The binder covers a surface of strands and loops on dihydrolipoamide acyltransferase from Actinomycetes, where glutamates and aspartates lie alongside a nonpolar patch of leucine, valine, alanine and proline. The binder is a 67-residue miniprotein that meets this surface with two helices and the loop between them. All structures and binding outcomes here are computed predictions, and none has been checked by experiment.

Target sequence (possibly a single domain of the enzyme): MSENVEAIRIPKTGVSVTEGAITEWLVSDGDTVEAGAPIYVLGTDKVENEIDAPVGGRIRVLVEADADEAHPVGTLIAEIIQG

Starting binder sequence: HLSAAERERKARLRRDIGSLRRQLALLAKLIERLIAKGRPPEPVQRRVDYQARAKARLAQAERELAQ

Predicted complex (target, then binder):
């Protein structure tokens, strides 16, 4: 019965996309979320996309939303703790 | 009159209810924004379906708190 931690990182949404901003969190630090819950809005130079939780659990938010602060693809922005 | 365990259970339920209410408020605004942007019906319906499930979870938590 080990605890699983799912890392949530800025995704690569296209071949030329190297960074993205978190324009809005749709959940708060400490919330319990279900798989498929929309958890934040990603802004890139091309589009905004709503990003869903890949698993259910308690979310730990590590980076604040700021539409003017882009983060490199792969930056850890949250964790979902299962179990 | 309430035991320590029962006070803790109610505290957890109150936190979960508050969290669900905040999530639902943000989800409602997101859905309105997606409709206003003219997003296709299927992605919008997916958010509406999730909203319905989250509302059901909120109602269940509220019932448990009342018990």
């Amino acid at each position: 019965m080990s605890e699983n931690v799912e890392a949530i990182r800025i995704p690569k949404t296209g071949v030329s996309v190297t960074e993205g901003a978190i324009t809005e969190w749709l959940v708060s630090d400490g919330d319990t979320v279900e798989a498929g819950a929309p958890i934040y809005v990603l802004g890139t130079d091309k589009v905004e996309n709503e990003i869903d939780a890949p698993v259910g659990g308690r979310i730990r938010v590590l980076v604040e939303a700021d539409a003017d602060e882009a983060h490199p693809v792969g930056t850890l922005i949250a964790e979902i703790i299962q179990g | 009159h309430l035991s320590a365990a029962e006070r803790e259970r109610k505290a957890r339920l109150r936190r979960d209810i508050g969290s669900l209410r905040r999530q639902l408020a943000l989800l409602a605004k997101l859905i309105e924004r997606l409709i206003a942007k003219g997003r296709p019906p299927e992605p919008v319906q997916r958010r509406v379906d999730y909203q319905a499930r989250a509302k059901a979870r909120l109602a269940q938590a509220e019932r448990e708190l009342a018990q």

Each design is built from the parent sequence, meaning the best binder so far, and is compared with it.

## Design 1: L30R

Binder L30, on helix 1, rests against target P38 and E50. Introducing L30R is predicted to leave binding about the same, so the parent sequence stays. The arginine forms salt bridges with target E24, E48 and E50 and touches target L26 and V41, but binder R39 loses its own bridge to E50. The gains and the loss may cancel.

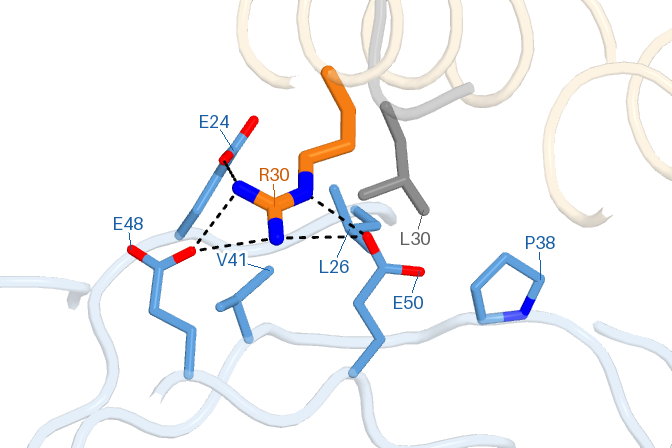
L30R, with the old side chain in gray, the new one in orange, and target E24, L26, P38, V41, E48 and E50 in blue. Each close-up shows one of several predicted models, with close polar atoms joined by dashes; the text counts only contacts that most of the models share.

## Design 2: L26F

Binder L26, on helix 1, lies against the target's own L26. On this prediction, L26F would make binding weaker, and it is dropped. The phenylalanine reaches target L26 and V27, and binder L27 now meets target P38. These added contacts do not explain the decline, though the ring may be too bulky to fit comfortably.

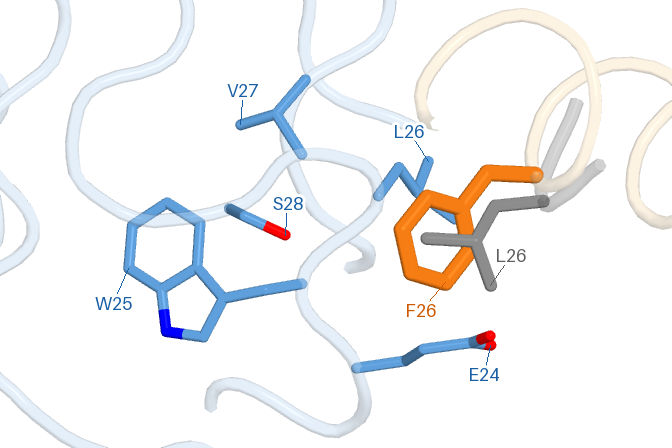
L26F beside target E24, W25, L26, V27 and S28.

## Design 3: R47D

Binder R47, on helix 2, leans on target P38 and forms a salt bridge with target D52. The computed binding verdict for R47D is much worse, and the binder can no longer be placed reliably. Aspartate probably turns attraction to D52 into repulsion and is too short to cover the proline.

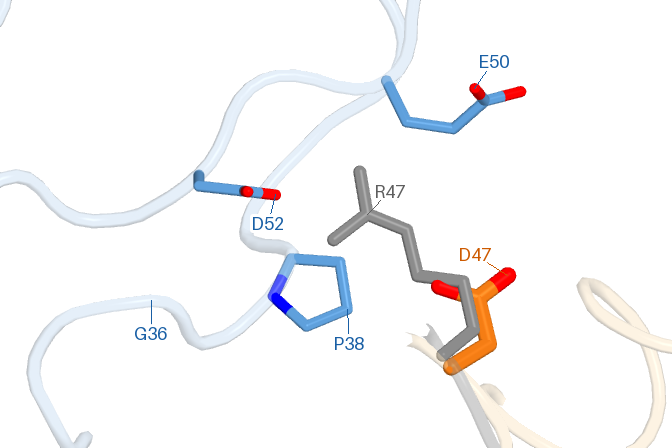
R47D laid onto the parent's pose, near target G36, P38, E50 and D52.

## Design 4: Q23N

Binder Q23, on helix 1, touches target V27 and D31 and hydrogen bonds to D31 and the backbone of target T32. Against the target, the Q23N variant is predicted to perform far worse than the parent sequence, with no dependable bound structure. Asparagine keeps the amide but is one carbon shorter, which suggests that reach matters here.

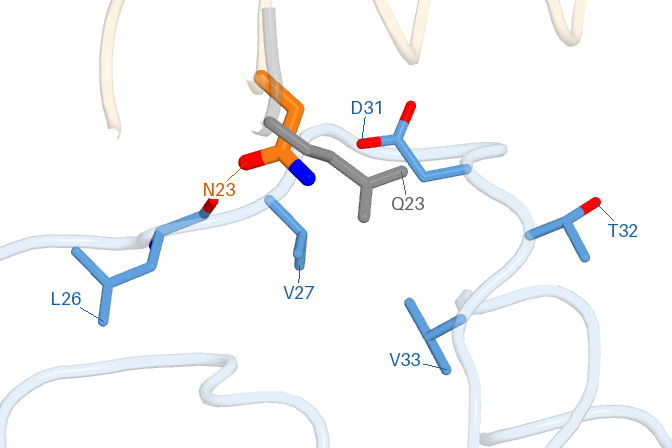
Q23N with target L26, V27, D31, T32 and V33.

## Design 5: R57Y

Binder R57, on helix 2, lies along target E34 and pairs with its charge. Introducing R57Y is expected to lower binding, so arginine stays. Tyrosine still touches E34 but cannot form the salt bridge. The cost could come from the lost charge or from the rigid ring, and this design cannot separate the two.

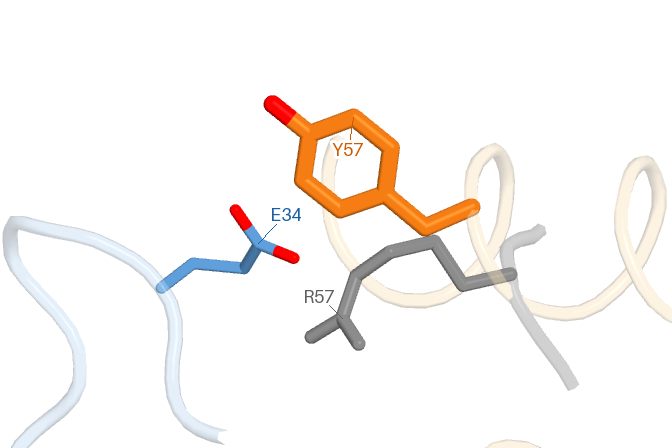
R57Y next to target E34.

## Design 6: Q23K

This substitution again replaces the binder glutamine that hydrogen bonds to target D31 and the T32 backbone. On this prediction, Q23K would make binding far weaker, and the binder's position becomes uncertain. Lysine has length and a charge that complements D31, but it cannot both donate and accept hydrogen bonds. Together with Q23N, this points to a need for an amide at glutamine's reach.

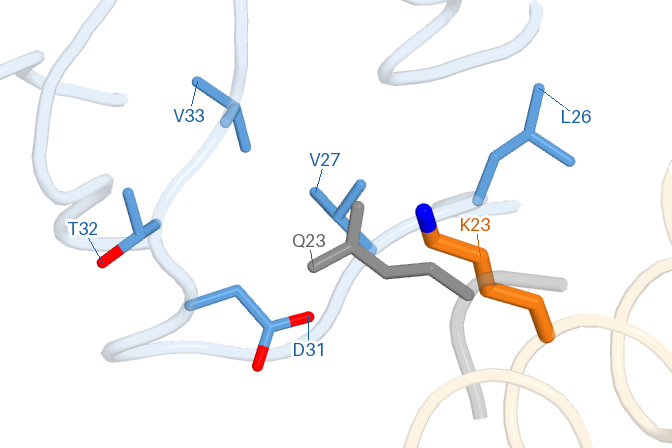
Q23K with target L26, V27, D31, T32 and V33.

## Design 7: S19T

Binder S19, on helix 1, hydrogen bonds to target D31. For S19T, the predicted verdict is sharply worsened binding, and no trustworthy complex emerges. Threonine retains the hydroxyl, so its extra methyl group may crowd a close approach or turn the hydroxyl away from D31.

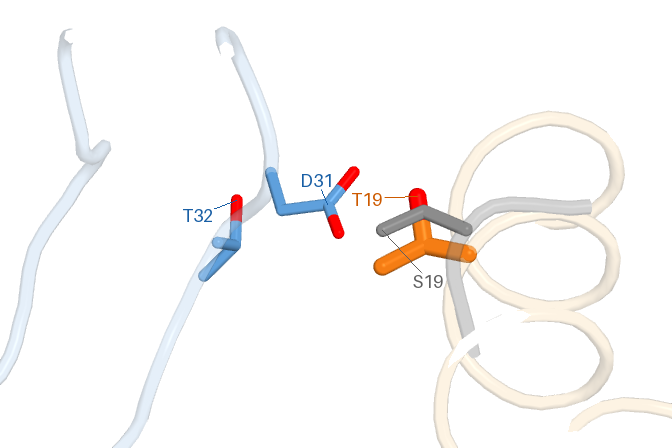
S19T beside target D31 and T32.

## Design 8: S19K

Here a long, positive lysine replaces the binder serine bonded to target D31. The S19K variant is modelled as performing far worse than the parent sequence, without a settled position on the target. A salt bridge to D31 looks plausible from charge alone, but there is probably too little room for the side chain.

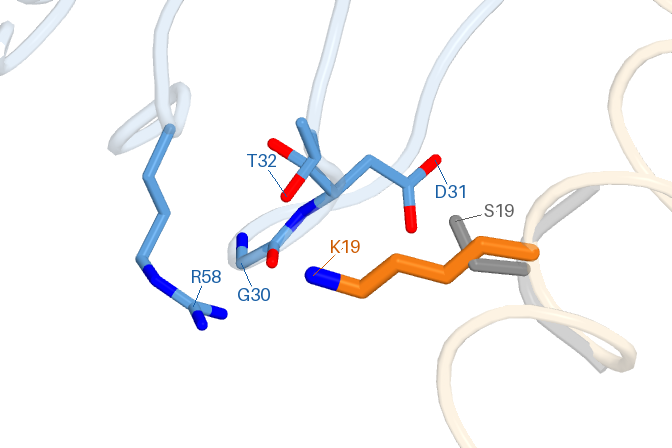
S19K laid onto the parent's pose, near target G30, D31, T32 and R58.

## Design 9: S19R

Arginine now takes the place of binder S19 and its hydrogen bond to target D31. Introducing S19R is predicted to lower binding greatly, again leaving no reliable arrangement of the two chains. Threonine, lysine and arginine differ in chemistry but are all larger than serine, so size is the likeliest constraint. The starting binder remains the parent sequence.

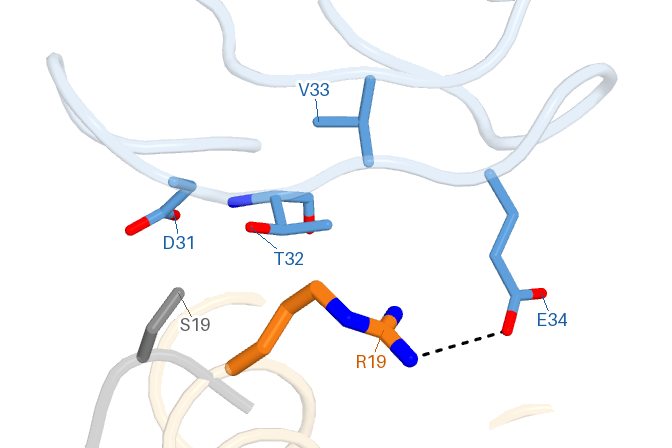
S19R with target D31, T32, V33 and E34.

## Design 10: L26V+L34M

Both positions are on helix 1, where binder L26 contacts target L26 and binder L34 only grazes target E50. On this prediction, L26V+L34M would make binding stronger, and the design becomes the parent sequence.

Valine keeps the contact with target L26, while methionine settles against E50. Binder L27 also reaches target P38, and binder R47 hydrogen bonds to the E50 backbone. A smaller residue at 26 and a more flexible one at 34 may let the helix seat better, but neither substitution can be credited alone.

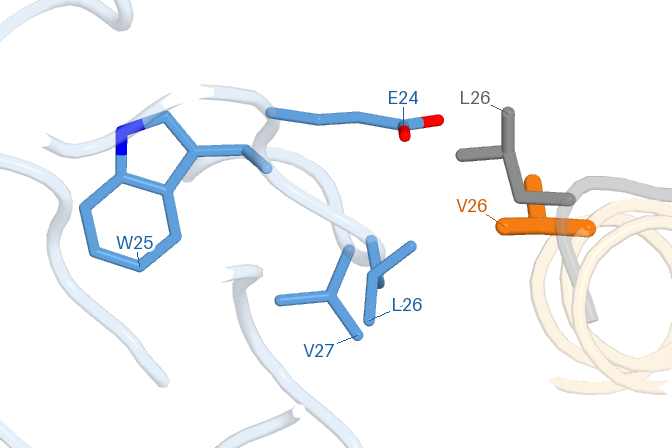
L26V beside target E24, W25, L26 and V27.

## Design 11: R46K

Binder R46, on helix 2, forms a salt bridge with target D52. The computed verdict for R46K is improved binding, and the substitution is carried forward. Lysine preserves the bridge. Elsewhere, binder S19 now presses against target D31 and hydrogen bonds to the T32 backbone, while binder L27 leaves target P38 and binder Y50 leaves target E34. A small shift in seating may be responsible, since the local contact does not explain the gain.

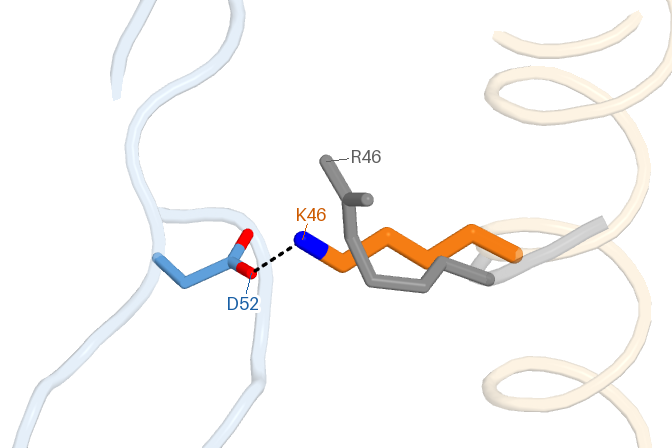
R46K next to target D52.

## Design 12: A11R

Binder A11, on helix 1, makes no lasting contact with the target. The A11R variant is predicted to perform on par with the parent sequence and is not kept. Arginine finds no regular partner either, so extra positive charge this far from the acidic surface seems to add little.

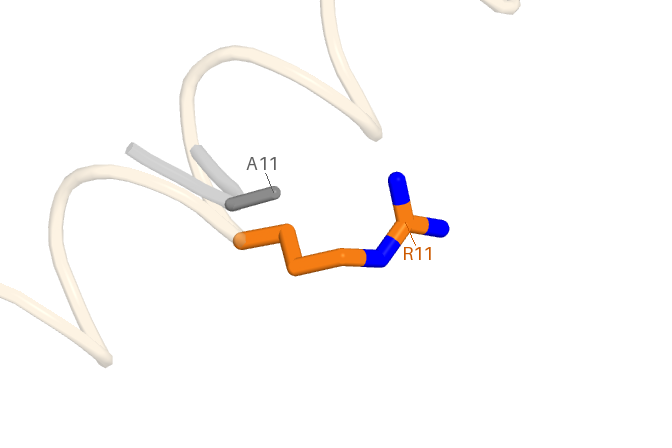
A11R, with no target residue close enough to be drawn.

## Design 13: L30Y

In the current parent sequence, binder L30 sits against target L26 and E50. Introducing L30Y is predicted to raise binding, and this design becomes the new parent sequence. Tyrosine keeps those contacts, extends to target V41 and hydrogen bonds to E50, although binder M34 loses its packing against E50. The ring probably suits the nonpolar patch while the hydroxyl serves the acid at its edge.

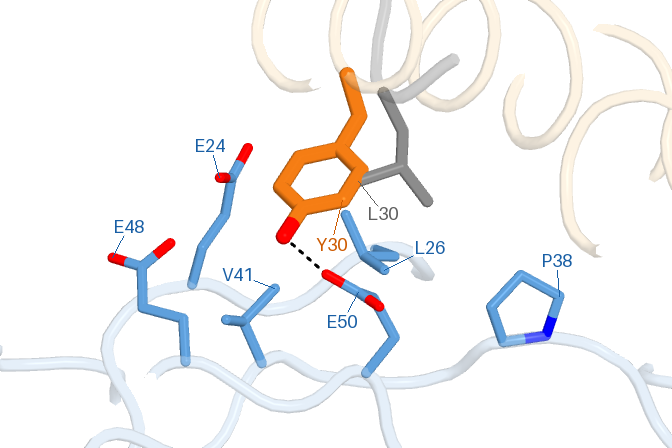
L30Y among target E24, L26, P38, V41, E48 and E50.

## Design 14: Y50E

Binder Y50, on helix 2, lies across the target loop formed by G36, A37 and P38. On this prediction, Y50E would make binding far weaker, with no well-defined complex. An aromatic ring is a good cover for glycine, alanine and proline. Glutamate likely gives up that cover while bringing negative charge toward an already acidic surface.

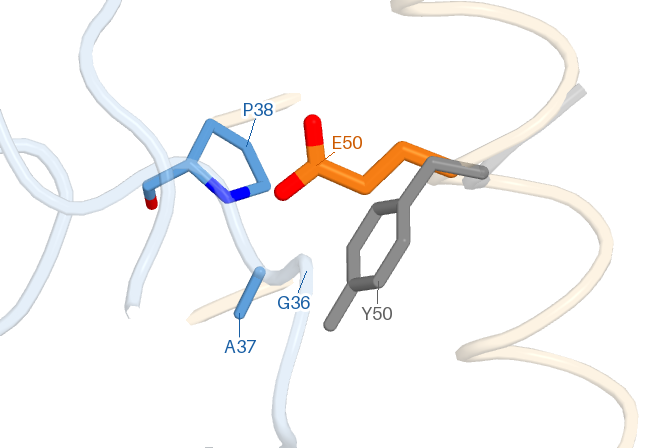
Y50E laid onto the parent's pose, near target G36, A37 and P38.

## Design 15: R39L

Binder R39, in the loop between the helices, forms a salt bridge with target E50. The modelled verdict for R39L is much poorer binding, so arginine stays. Leucine has no consistent target contact. Binder R47 picks up a bridge to E50, binder Y50 trades target G36 for E34, and binder D16 loses its packing against target T32. The loop's charge appears to be an anchor that R47 cannot replace. L30R may have tolerated losing the same bridge because its new arginine engaged the surrounding acids directly.

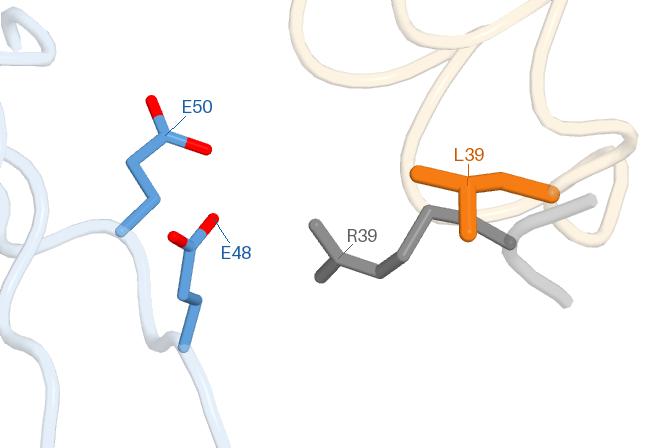
R39L near target E48 and E50.

## Design 16: R57V

Binder R57 still rests on target E34 and forms a salt bridge with it. Against the target, the R57V variant is expected to perform about as well as the parent sequence, which is retained. Valine only brushes E34, so the bridge seems dispensable. The decline with R57Y may therefore reflect the tyrosine itself, although that design has a different parent.

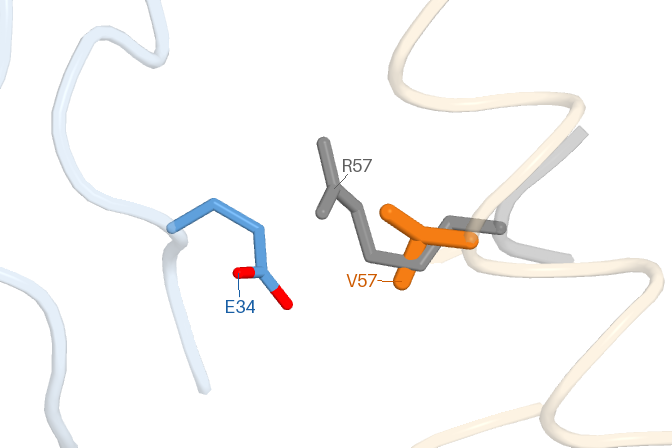
R57V next to target E34.

## Design 17: R15N

Binder R15, on helix 1, sits near the like charge of target R58. Introducing R15N is predicted to leave binding essentially intact, and it is not carried forward. Asparagine removes the charge conflict and lightly touches target T32. However, binder D16 loses its packing against T32, and binder S19 loses its hydrogen bond to target D31, which may offset any relief.

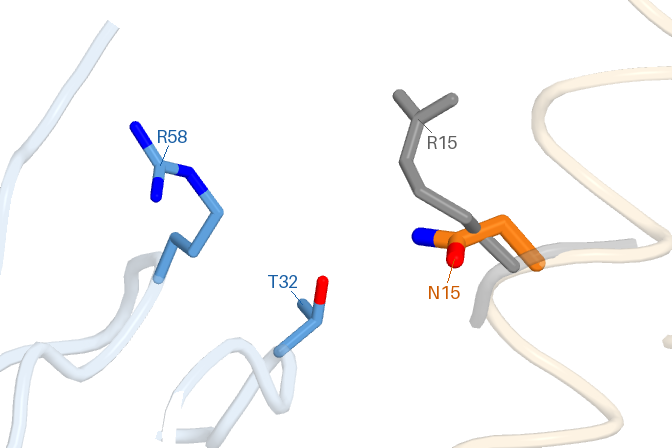
R15N near target T32 and R58.

## Design 18: K37Q

Binder K37, near the end of helix 1, forms a salt bridge with target E48. On this prediction, K37Q would make binding little different, so the parent sequence stands. Glutamine holds no steady contact, and binder D16 no longer rests against target T32. The bridge may contribute little, as is common for charge pairs exposed to water.

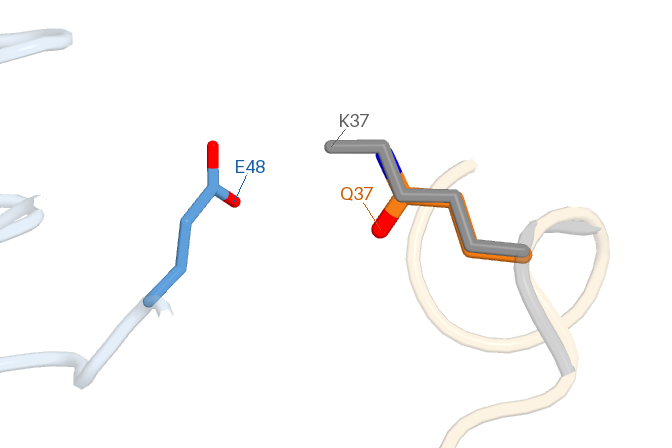
K37Q next to target E48.

## Design 19: V26K+R47Y

Binder V26 touches target L26, while binder R47 covers target P38 and pairs with target D52. For V26K+R47Y, the predicted verdict is far worse binding, with no credible placement on the target. Lysine brings a charge to a nonpolar contact, and tyrosine removes a charge facing an acid. Either or both could account for the loss.

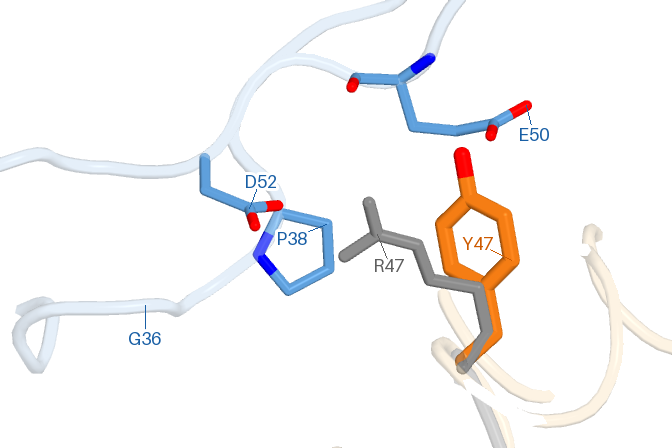
R47Y laid onto the parent's pose, near target G36, P38, E50 and D52.

## The best design and what the target favors

The best overall is design 13, which carries L26V+L30Y+L34M+R46K and is predicted to bind far better than the starting binder, with a confidently modelled interface.

Final binder sequence: HLSAAERERKARLRRDIGSLRRQLAVLAKYIERMIAKGRPPEPVQKRVDYQARAKARLAQAERELAQ

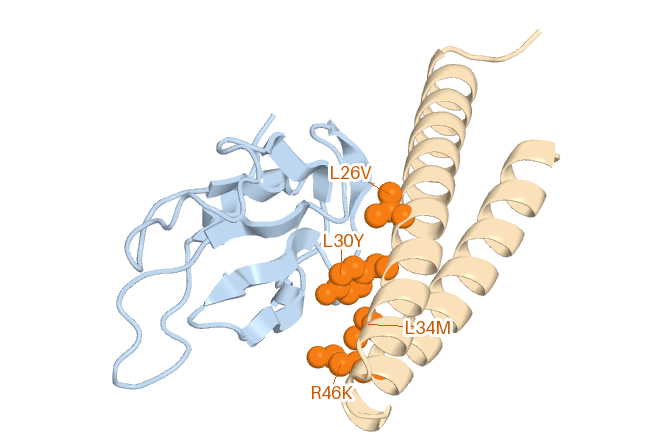
The whole final complex, with the target in pale blue, the binder in pale orange and the side chains that differ from the start as orange spheres.

The predictions favor a precise polar fit against target D31 and T32, made by a small serine at binder position 19 and a glutamine at 23. Over the nonpolar patch, they favor tyrosine at binder 30, spanning target L26, V41 and E50, and tyrosine at binder 50, covering target G36 to P38. Binder 26 appears to suit a modest aliphatic residue, although valine is supported only in combination with M34.

Positive charge is favored at particular sites: arginine at binder 39 for target E50, and lysine at binder 46 with arginine at 47 for target D52. Binder R22 and R33 also pair with target D31 and E24, respectively, but their importance is untested. Binder positions 11, 15 and 37 each tolerate the substitution tried, and 57 accepts valine.

The changes to avoid, on these predictions, are enlarging binder residue 19, shortening or replacing the amide at 23, placing an aromatic ring at 26 or 57, removing the charge at 39, and turning an acid toward the target at 47 or 50.